Designing an antibody Fv against a bacterial ABM domain-containing protein

A surface that mixes charged and nonpolar groups poses a chemical problem: covering the nonpolar parts is favorable, but it also strips water from their polar neighbors, which then need new partners. Our target, a bacterial ABM domain-containing protein, presents such a site, spread over helices and strands. All structures and effects on binding described here come from computational prediction, and none from a laboratory measurement.

Target sequence: MSNPLNEVAYCVEYFYAKPGFRDQLVQSLLKLVEPTRAEPGCLQYDLLQDQKDENLIILLVKFKNIELMNKHEHQAFVKAFAENEMKKYCEKLIWNDALGISK

Starting antibody Fv: VH: EVKLVESGGGLVKPGGSLKLSCAASGFNLEYFYISWVRQTADKRLEWVASIWGEDDPLYSGSVKGRFTISRDIARNILYLQMSSLRSEDTAMYYCARKETKYSGLEHWGQGTLVTVSS VL: DVVVTQTPLSLPVSLGDQASISCRSSEVDPFLEDNELLEWYLQKPGQSPKLLIYKMSKRNPGVPDRFSGSGSGTDFTLKISRVEAEDLGVYYCFDSSHDPPKFGGGTKLEIK

Modelled complex:
Amino acid sequence: MSNPLNEVAYCVEYFYAKPGFRDQLVQSLLKLVEPTRAEPGCLQYDLLQDQKDENLIILLVKFKNIELMNKHEHQAFVKAFAENEMKKYCEKLIWNDALGISK
Amino acid sequence: EVKLVESGGGLVKPGGSLKLSCAASGFNLEYFYISWVRQTADKRLEWVASIWGEDDPLYSGSVKGRFTISRDIARNILYLQMSSLRSEDTAMYYCARKETKYSGLEHWGQGTLVTVSS
Amino acid sequence: DVVVTQTPLSLPVSLGDQASISCRSSEVDPFLEDNELLEWYLQKPGQSPKLLIYKMSKRNPGVPDRFSGSGSGTDFTLKISRVEAEDLGVYYCFDSSHDPPKFGGGTKLEIK
Repeated sequence: MSNPLNEVAYCVEYFYAKPGFRDQLVQSLLKLVEPTRAEPGCLQYDLLQDQKDENLIILLVKFKNIELMNKHEHQAFVKAFAENEMKKYCEKLIWNDALGISK
Repeated sequence: EVKLVESGGGLVKPGGSLKLSCAASGFNLEYFYISWVRQTADKRLEWVASIWGEDDPLYSGSVKGRFTISRDIARNILYLQMSSLRSEDTAMYYCARKETKYSGLEHWGQGTLVTVSS
Repeated sequence: DVVVTQTPLSLPVSLGDQASISCRSSEVDPFLEDNELLEWYLQKPGQSPKLLIYKMSKRNPGVPDRFSGSGSGTDFTLKISRVEAEDLGVYYCFDSSHDPPKFGGGTKLEIK
């Protein structure tokens, strides 16, 4: 099949905040944005809020390839969020790894 | 063209030691979740150990303290050092890789057989 | 540790039959809920296991659409709409949502 090292890696992540913890979740996720965008493999890292459910926070993630996205997920600041703030403020995480179809 | 090739299996007596290798090609071993999974004669599958990046390795309770998973990044080889072997460690040992942390084990080697017998 | 129970242990079929295999996990990760990392594998004689389904219901690339996975809570199902000869072998579910992750005991799909 295709060589995954030559394919852009996409992920869409849906963070559902625990009741009353939306602001804390957003603040914690915002701290990830600039360090992630500074990573050489990062092509997109945008934090969004659902238009109707303010407790649903969305991350749009794009990296040059799967190896660089996997390396990002292993960074200490990402692991610290996942092990601490995410468990404290987030009720549920849904994510989709994706391939690009359009140019 | 991800490929995983296990080797180092064989016959060993209880209490003995054996080191398995998994040669990886088509990807950089450092940046992927790699696991050892074993299959006993009754066809049961058991997760044995996993390693991811610079994290401490994880081990099943049945092998913790006796087995050590490690990597040679320069050679792109995964290892399983087994010691204090028991008859219940007899199995076909596979290495297997996830595409992402949250995917399944998309790639498996052919396995290497370990027989622990007196 | 999570306990993963797979039934039946043996499933005799005729080619063209529907087949259904059940997997039950003793715990669910409340954080994952409907996103349990529940996987299905097929192992044919003399081969390594092959991934069929991940994240409960997503087909691995190249897996025919006659395979479908579903579930919620602690109960998960793999269905094969029309069994073909190439589908014969041993099926395993794998719950990788927990530490340690656990395989089910296996279900042998075989000809009556």

Numbering runs sequentially along each chain and follows no antibody scheme. Binder residues are marked heavy or light, and all others belong to the target.

In the starting model, the heavy chain mainly covers the helical residues I66, E67, N70, K71, H74 and K79, with CDR-H3 also reaching W95 and D97. The light chain lies along the strand from E91 to W95. This design is the first baseline. Each variant is made from the current baseline and takes its place only if predicted to bind better.

1. Set against the baseline, the light D34->E variant is indistinguishable in predicted binding. The aspartate, in CDR-L1, has no stable contact with the target, and the glutamate, one methylene longer, only grazes K92 and I94. The added reach seems to buy little, and the aspartate stays.

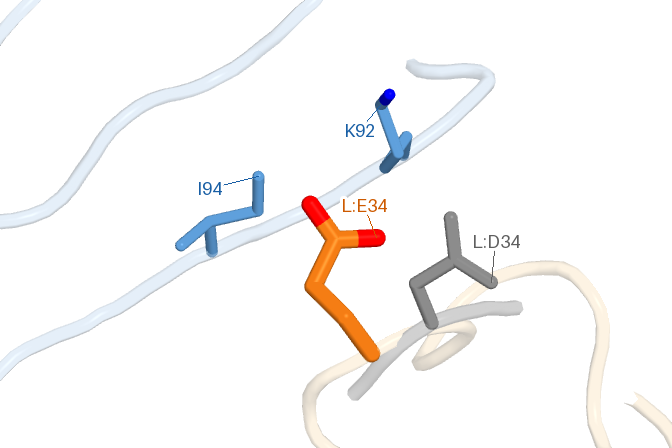
Light D34->E beside target K92 and I94, with the old side chain in gray, the new one in orange and target residues in blue. Here and below, any dashes link polar atoms that lie close in one sampled model; only those that persist from model to model count as bonds in the text.

2. The heavy G53->V + light F31->D variant has a looser predicted grip on the target. In the baseline, heavy G53 in CDR-H2 just brushes H74, while light F31 in CDR-L1 rests against M86, C90, E91, K92 and L93. The variant cannot be placed reliably on the target, so its contacts are unknown. Burying a carboxylate in place of an aromatic ring is usually costly, and valine may not fit where glycine does, but these effects cannot be separated. Neither replacement is kept.

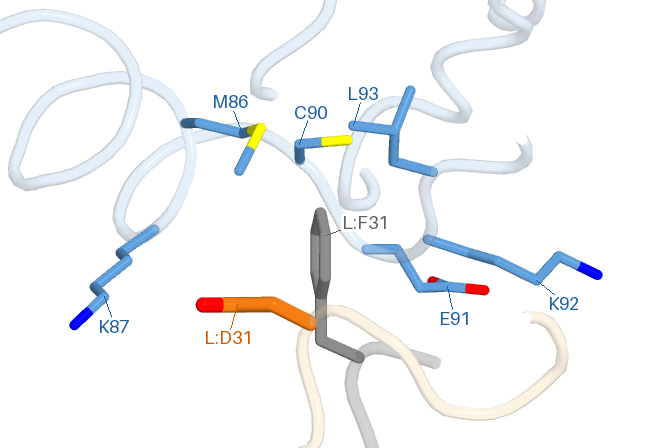
Light F31->D with target M86, K87, C90, E91, K92 and L93.

3. Heavy D55->R is predicted to be a roughly neutral change. This CDR-H2 aspartate lies against H74 and K79, with a backbone hydrogen bond to the first and a salt bridge to the second. Arginine still touches K79 but brings two positive charges together. Heavy E54 also loses its backbone hydrogen bond to H74, while heavy E99 gains contact with I66. That a charge reversal is tolerated suggests the salt bridge contributes little. The baseline stands.

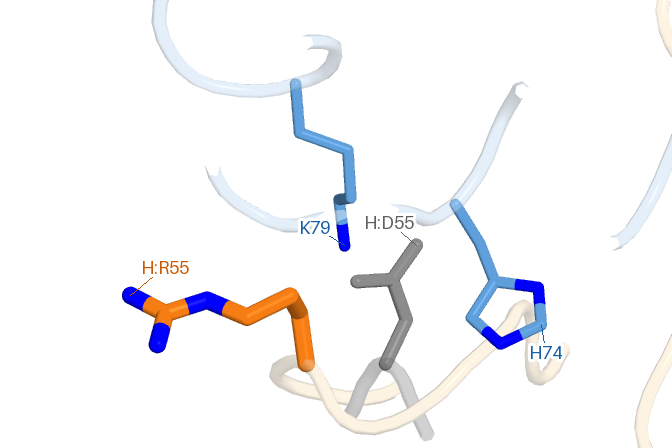
Heavy D55->R with target H74 and K79.

4. Under heavy Y31->N + heavy D55->L, the computed affinity moves downward. Heavy Y31, in CDR-H1, originally leans on E67 and K71 and makes a backbone hydrogen bond to N70, while heavy D55 pairs with K79. The variant yields no trustworthy binding geometry. Since heavy position 55 tolerates arginine, loss of the aromatic ring is a reasonable suspect, although leucine is not tested alone. Both replacements are dropped.

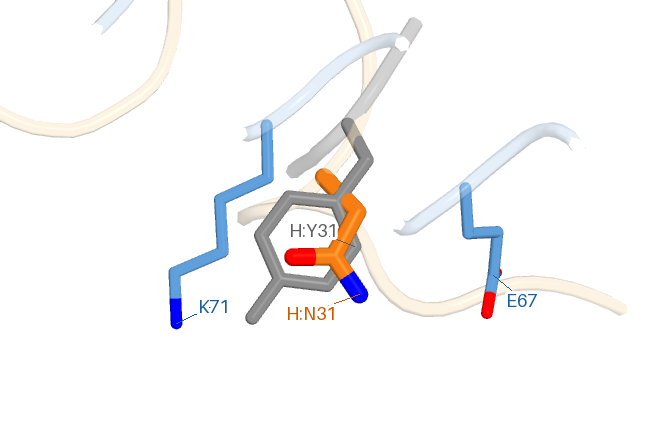
Heavy Y31->N with target E67 and K71.

5. With heavy Y31->W on the binder, predicted binding is up relative to the baseline. Tryptophan preserves the backbone hydrogen bond to N70 and the contact with K71, and it lies against H74 where tyrosine touches E67. Elsewhere, heavy D55 no longer presses on K79. The broader indole plausibly covers this helical surface better than a single ring can. This variant becomes the baseline.

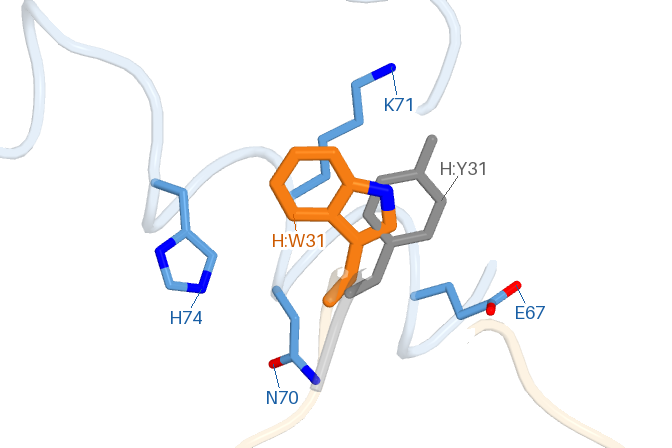
Heavy Y31->W with target E67, N70, K71 and H74.

6. Compared with the new baseline, the heavy N28->D variant is predicted to bind about equally well. The CDR-H1 asparagine now makes only glancing contact with E67. Aspartate settles against that residue and forms a backbone hydrogen bond to it, but also puts one carboxylate near another. Closer contact and repulsion may cancel, and the asparagine is retained.

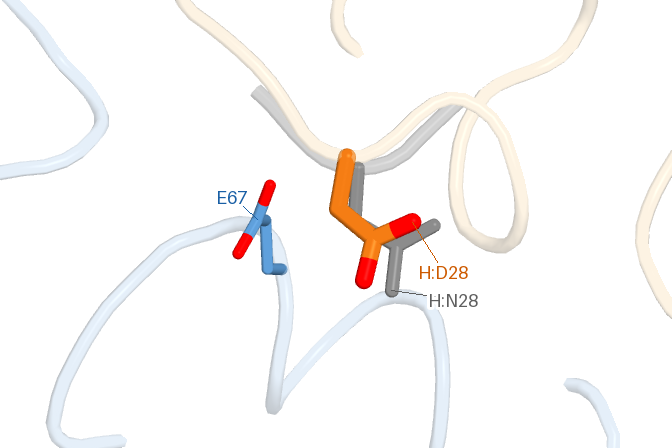
Heavy N28->D with target E67.

7. The heavy T100->R variant's modelled grip is far tighter than before. Threonine at this CDR-H3 position touches I66 and hydrogen-bonds to D97. Arginine lies along M69 and D97, hydrogen-bonds to N70, and forms salt bridges with both E73 and D97. Heavy F27 also picks up a contact with L5. The likely advantage is that a long side chain ending in a flat, charged group with several hydrogen-bond donors can serve a helix carboxylate and a strand carboxylate at once. The replacement joins the baseline.

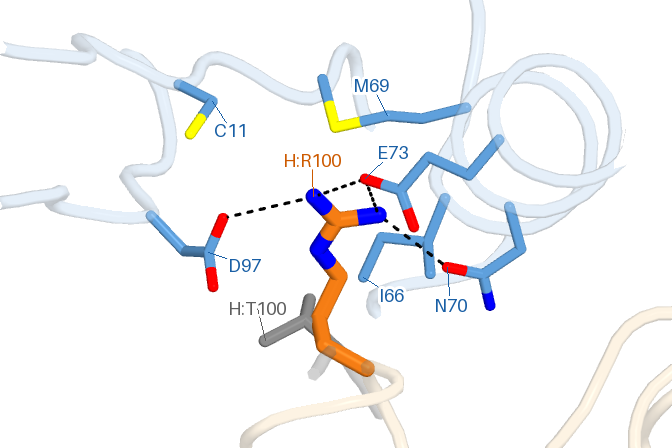
Heavy T100->R with target C11, I66, M69, N70, E73 and D97.

8. Under heavy F32->Y + light N35->Q, the predicted affinity rises. In CDR-H1, phenylalanine contacts L5, I66 and E67, whereas tyrosine concentrates on E67 and adds a hydrogen bond to it. In CDR-L1, asparagine rests on W95, whereas the longer glutamine rests on I94 and hydrogen-bonds to the W95 backbone. Other residues adjust: heavy R100 gains I66, heavy Y102 gains L93, heavy F27 leaves L5, and heavy N28 trades its earlier contacts with E67 for a backbone hydrogen bond. Either new side chain could account for the gain, and both are carried forward.

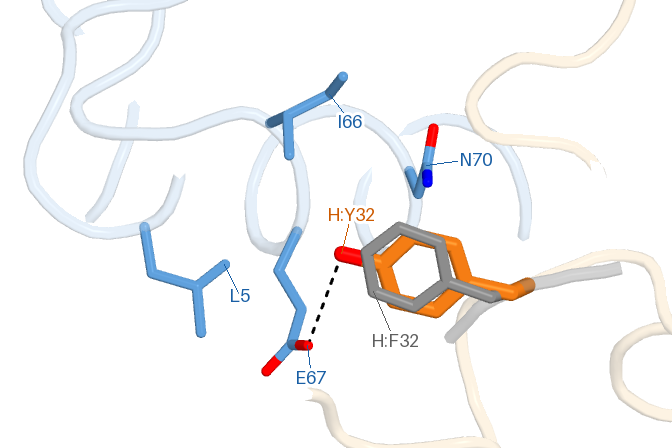
Heavy F32->Y with target L5, I66, E67 and N70.

9. Light F31->L leaves computed binding essentially flat against the baseline. Phenylalanine spreads over M86, K87, C90, E91, K92 and L93. Leucine keeps C90, K92 and L93 and adds a hydrogen bond between its own backbone and that of L93. A smaller hydrophobic group appears adequate, perhaps because the new bond offsets the lost coverage. The phenylalanine remains.

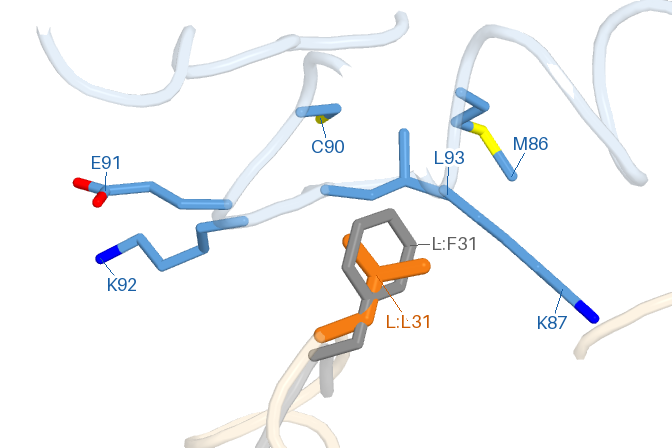
Light F31->L with target M86, K87, C90, E91, K92 and L93.

10. Set against the baseline, heavy R100->L + heavy Y102->R gives inferior predicted binding. Leucine still touches I66 and D97, but the M69 contact, the N70 hydrogen bond and both salt bridges disappear. Further along CDR-H3, the new arginine keeps the tyrosine's contact with W95 and loses L93. Light Q35, light L37 and light K55 close in on W95, while light D34 loses a salt bridge that it makes to K92 in the baseline. The missing polar network at heavy position 100 is a likely cause, though the second replacement may share the blame. Neither is adopted.

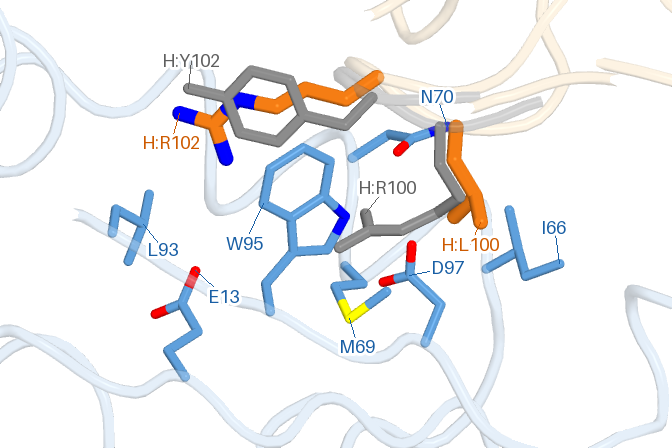
Heavy R100->L + heavy Y102->R with target residues including I66, M69, N70, L93, W95 and D97.

11. The heavy R100->Y variant is predicted to hold the target far more loosely. Tyrosine maintains contact with I66 and D97 but gives up M69, the hydrogen bond to N70 and the salt bridges to E73 and D97. Heavy E99 also loses I66 and heavy Y102 loses L93, and new contacts elsewhere with H74 and W95 do not make up the difference. Bulk and a hydroxyl apparently cannot stand in for a positive charge between two carboxylates. The arginine stays.

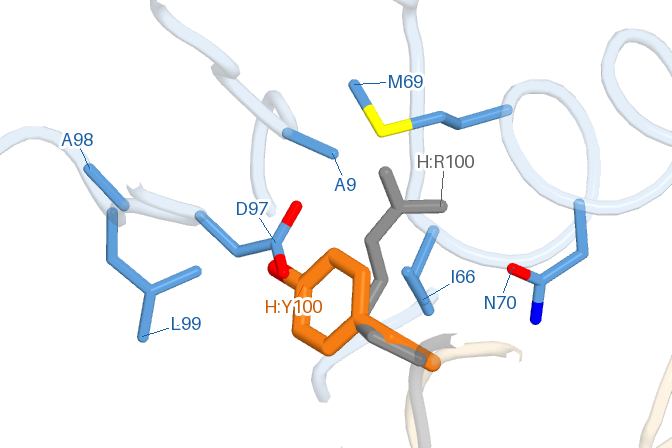
Heavy R100->Y with target residues including I66, M69, N70 and D97.

12. Heavy K101->G is expected to make a worse binder. This CDR-H3 lysine only skims E73, and glycine has no persistent contact, so direct interactions explain little. Heavy Y102 loses L93, while light L32, light L37 and light K55 gain contact with W95. Glycine may loosen the loop that positions heavy R100, or the lysine's charge may help near an acidic patch. The baseline is unchanged.

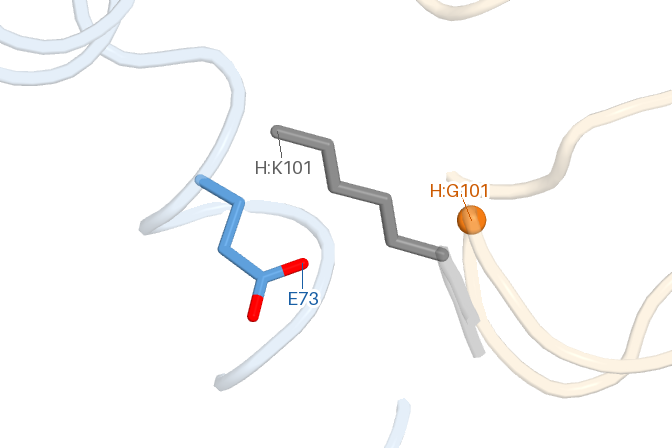
Heavy K101->G with target E73.

13. Under heavy E54->D, the modelled affinity hardly moves. The CDR-H2 glutamate has no lasting contact in this baseline, whereas the shorter aspartate forms a salt bridge with K79. Ion pairs often repay little more than the cost of removing their water, which would fit both this result and the tolerance of arginine at heavy position 55. The glutamate is kept.

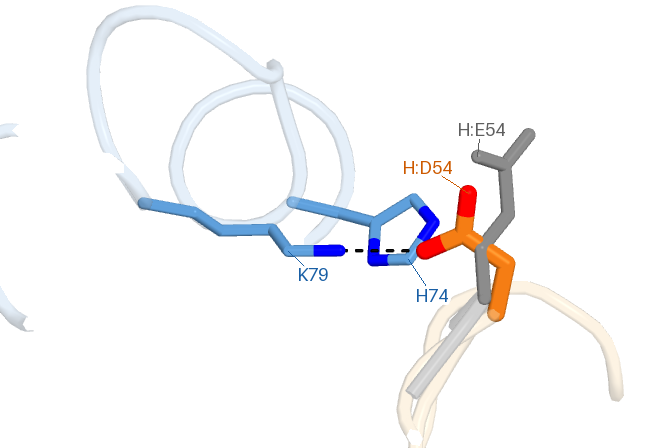
Heavy E54->D with target H74 and K79.

14. With light D34->E on the current binder, predicted binding is level with the baseline. The context differs from variant 1, because the aspartate now forms a salt bridge with K92. Glutamate gives this up and again only grazes K92 and I94, so this ion pair also seems dispensable. The replacement is not carried forward.

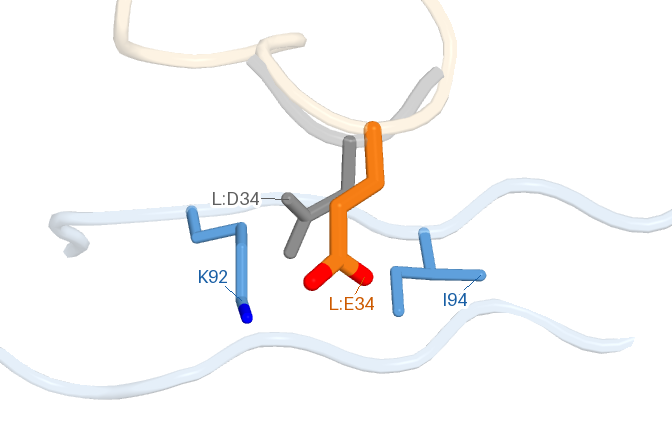
Light D34->E with target K92 and I94.

15. Compared with the baseline, the heavy R100->K variant is predicted to bind less well. Lysine preserves the positive charge, the contacts with I66 and D97, the hydrogen bond to N70 and the salt bridge to E73. It lacks the D97 salt bridge and the M69 contact. Heavy Y102 again leaves L93 as light-chain residues gather on W95. Charge alone thus appears insufficient: a compact ammonium group probably cannot span both carboxylates as guanidinium does. The arginine is retained.

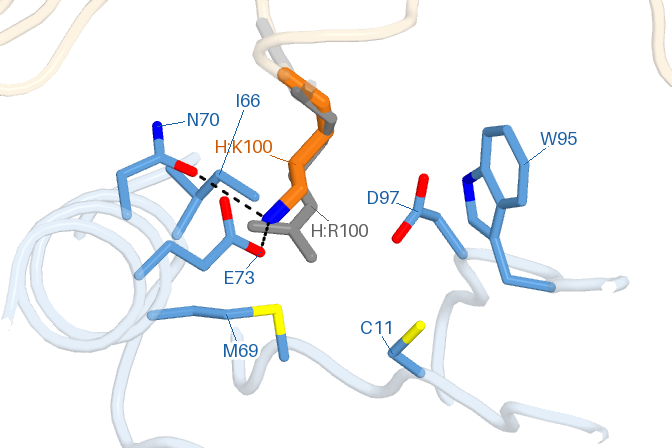
Heavy R100->K with target residues including I66, M69, N70, E73, W95 and D97.

The best design overall is variant 8, which carries heavy Y31->W + heavy F32->Y + heavy T100->R + light N35->Q. It is predicted to bind far better than the starting Fv, and its interface is modelled with confidence.

Final design: VH: EVKLVESGGGLVKPGGSLKLSCAASGFNLEWYYISWVRQTADKRLEWVASIWGEDDPLYSGSVKGRFTISRDIARNILYLQMSSLRSEDTAMYYCARKERKYSGLEHWGQGTLVTVSS VL: DVVVTQTPLSLPVSLGDQASISCRSSEVDPFLEDQELLEWYLQKPGQSPKLLIYKMSKRNPGVPDRFSGSGSGTDFTLKISRVEAEDLGVYYCFDSSHDPPKFGGGTKLEIK

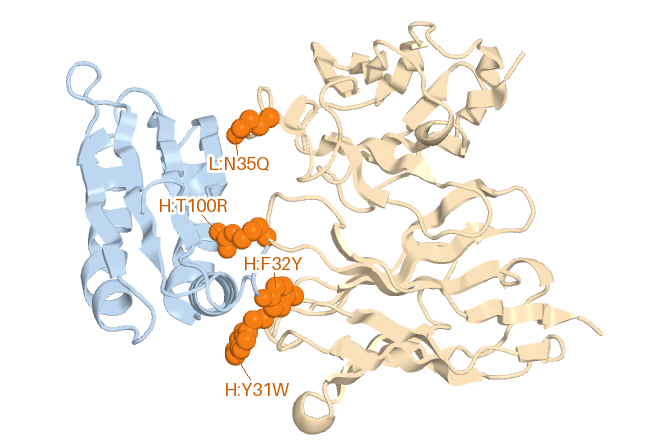
The whole final complex, with the target in pale blue, the binder in pale orange and the side chains that differ from the start as orange spheres.

What does this target want from a binder? Above all, the predictions favor arginine at heavy position 100, where it links E73 and D97 and hydrogen-bonds to N70. They also favor a broad aromatic side chain at heavy position 31, with tryptophan covering K71 and H74. Tyrosine at heavy position 32 and glutamine at light position 35 are favored as a pair, supplying hydrogen bonds to E67 and the W95 backbone. At light position 31, a hydrophobic side chain, either phenylalanine or leucine, suits the patch around C90, K92 and L93.

The predictions argue against exchanging heavy R100, even for lysine, and against glycine at heavy position 101. Small polar residues at position 31 of either chain also look unwise, although that evidence comes only from paired replacements. Making or breaking salt bridges to K79 and K92 changes predicted binding little, so the charge pairing to protect is the one with E73 and D97.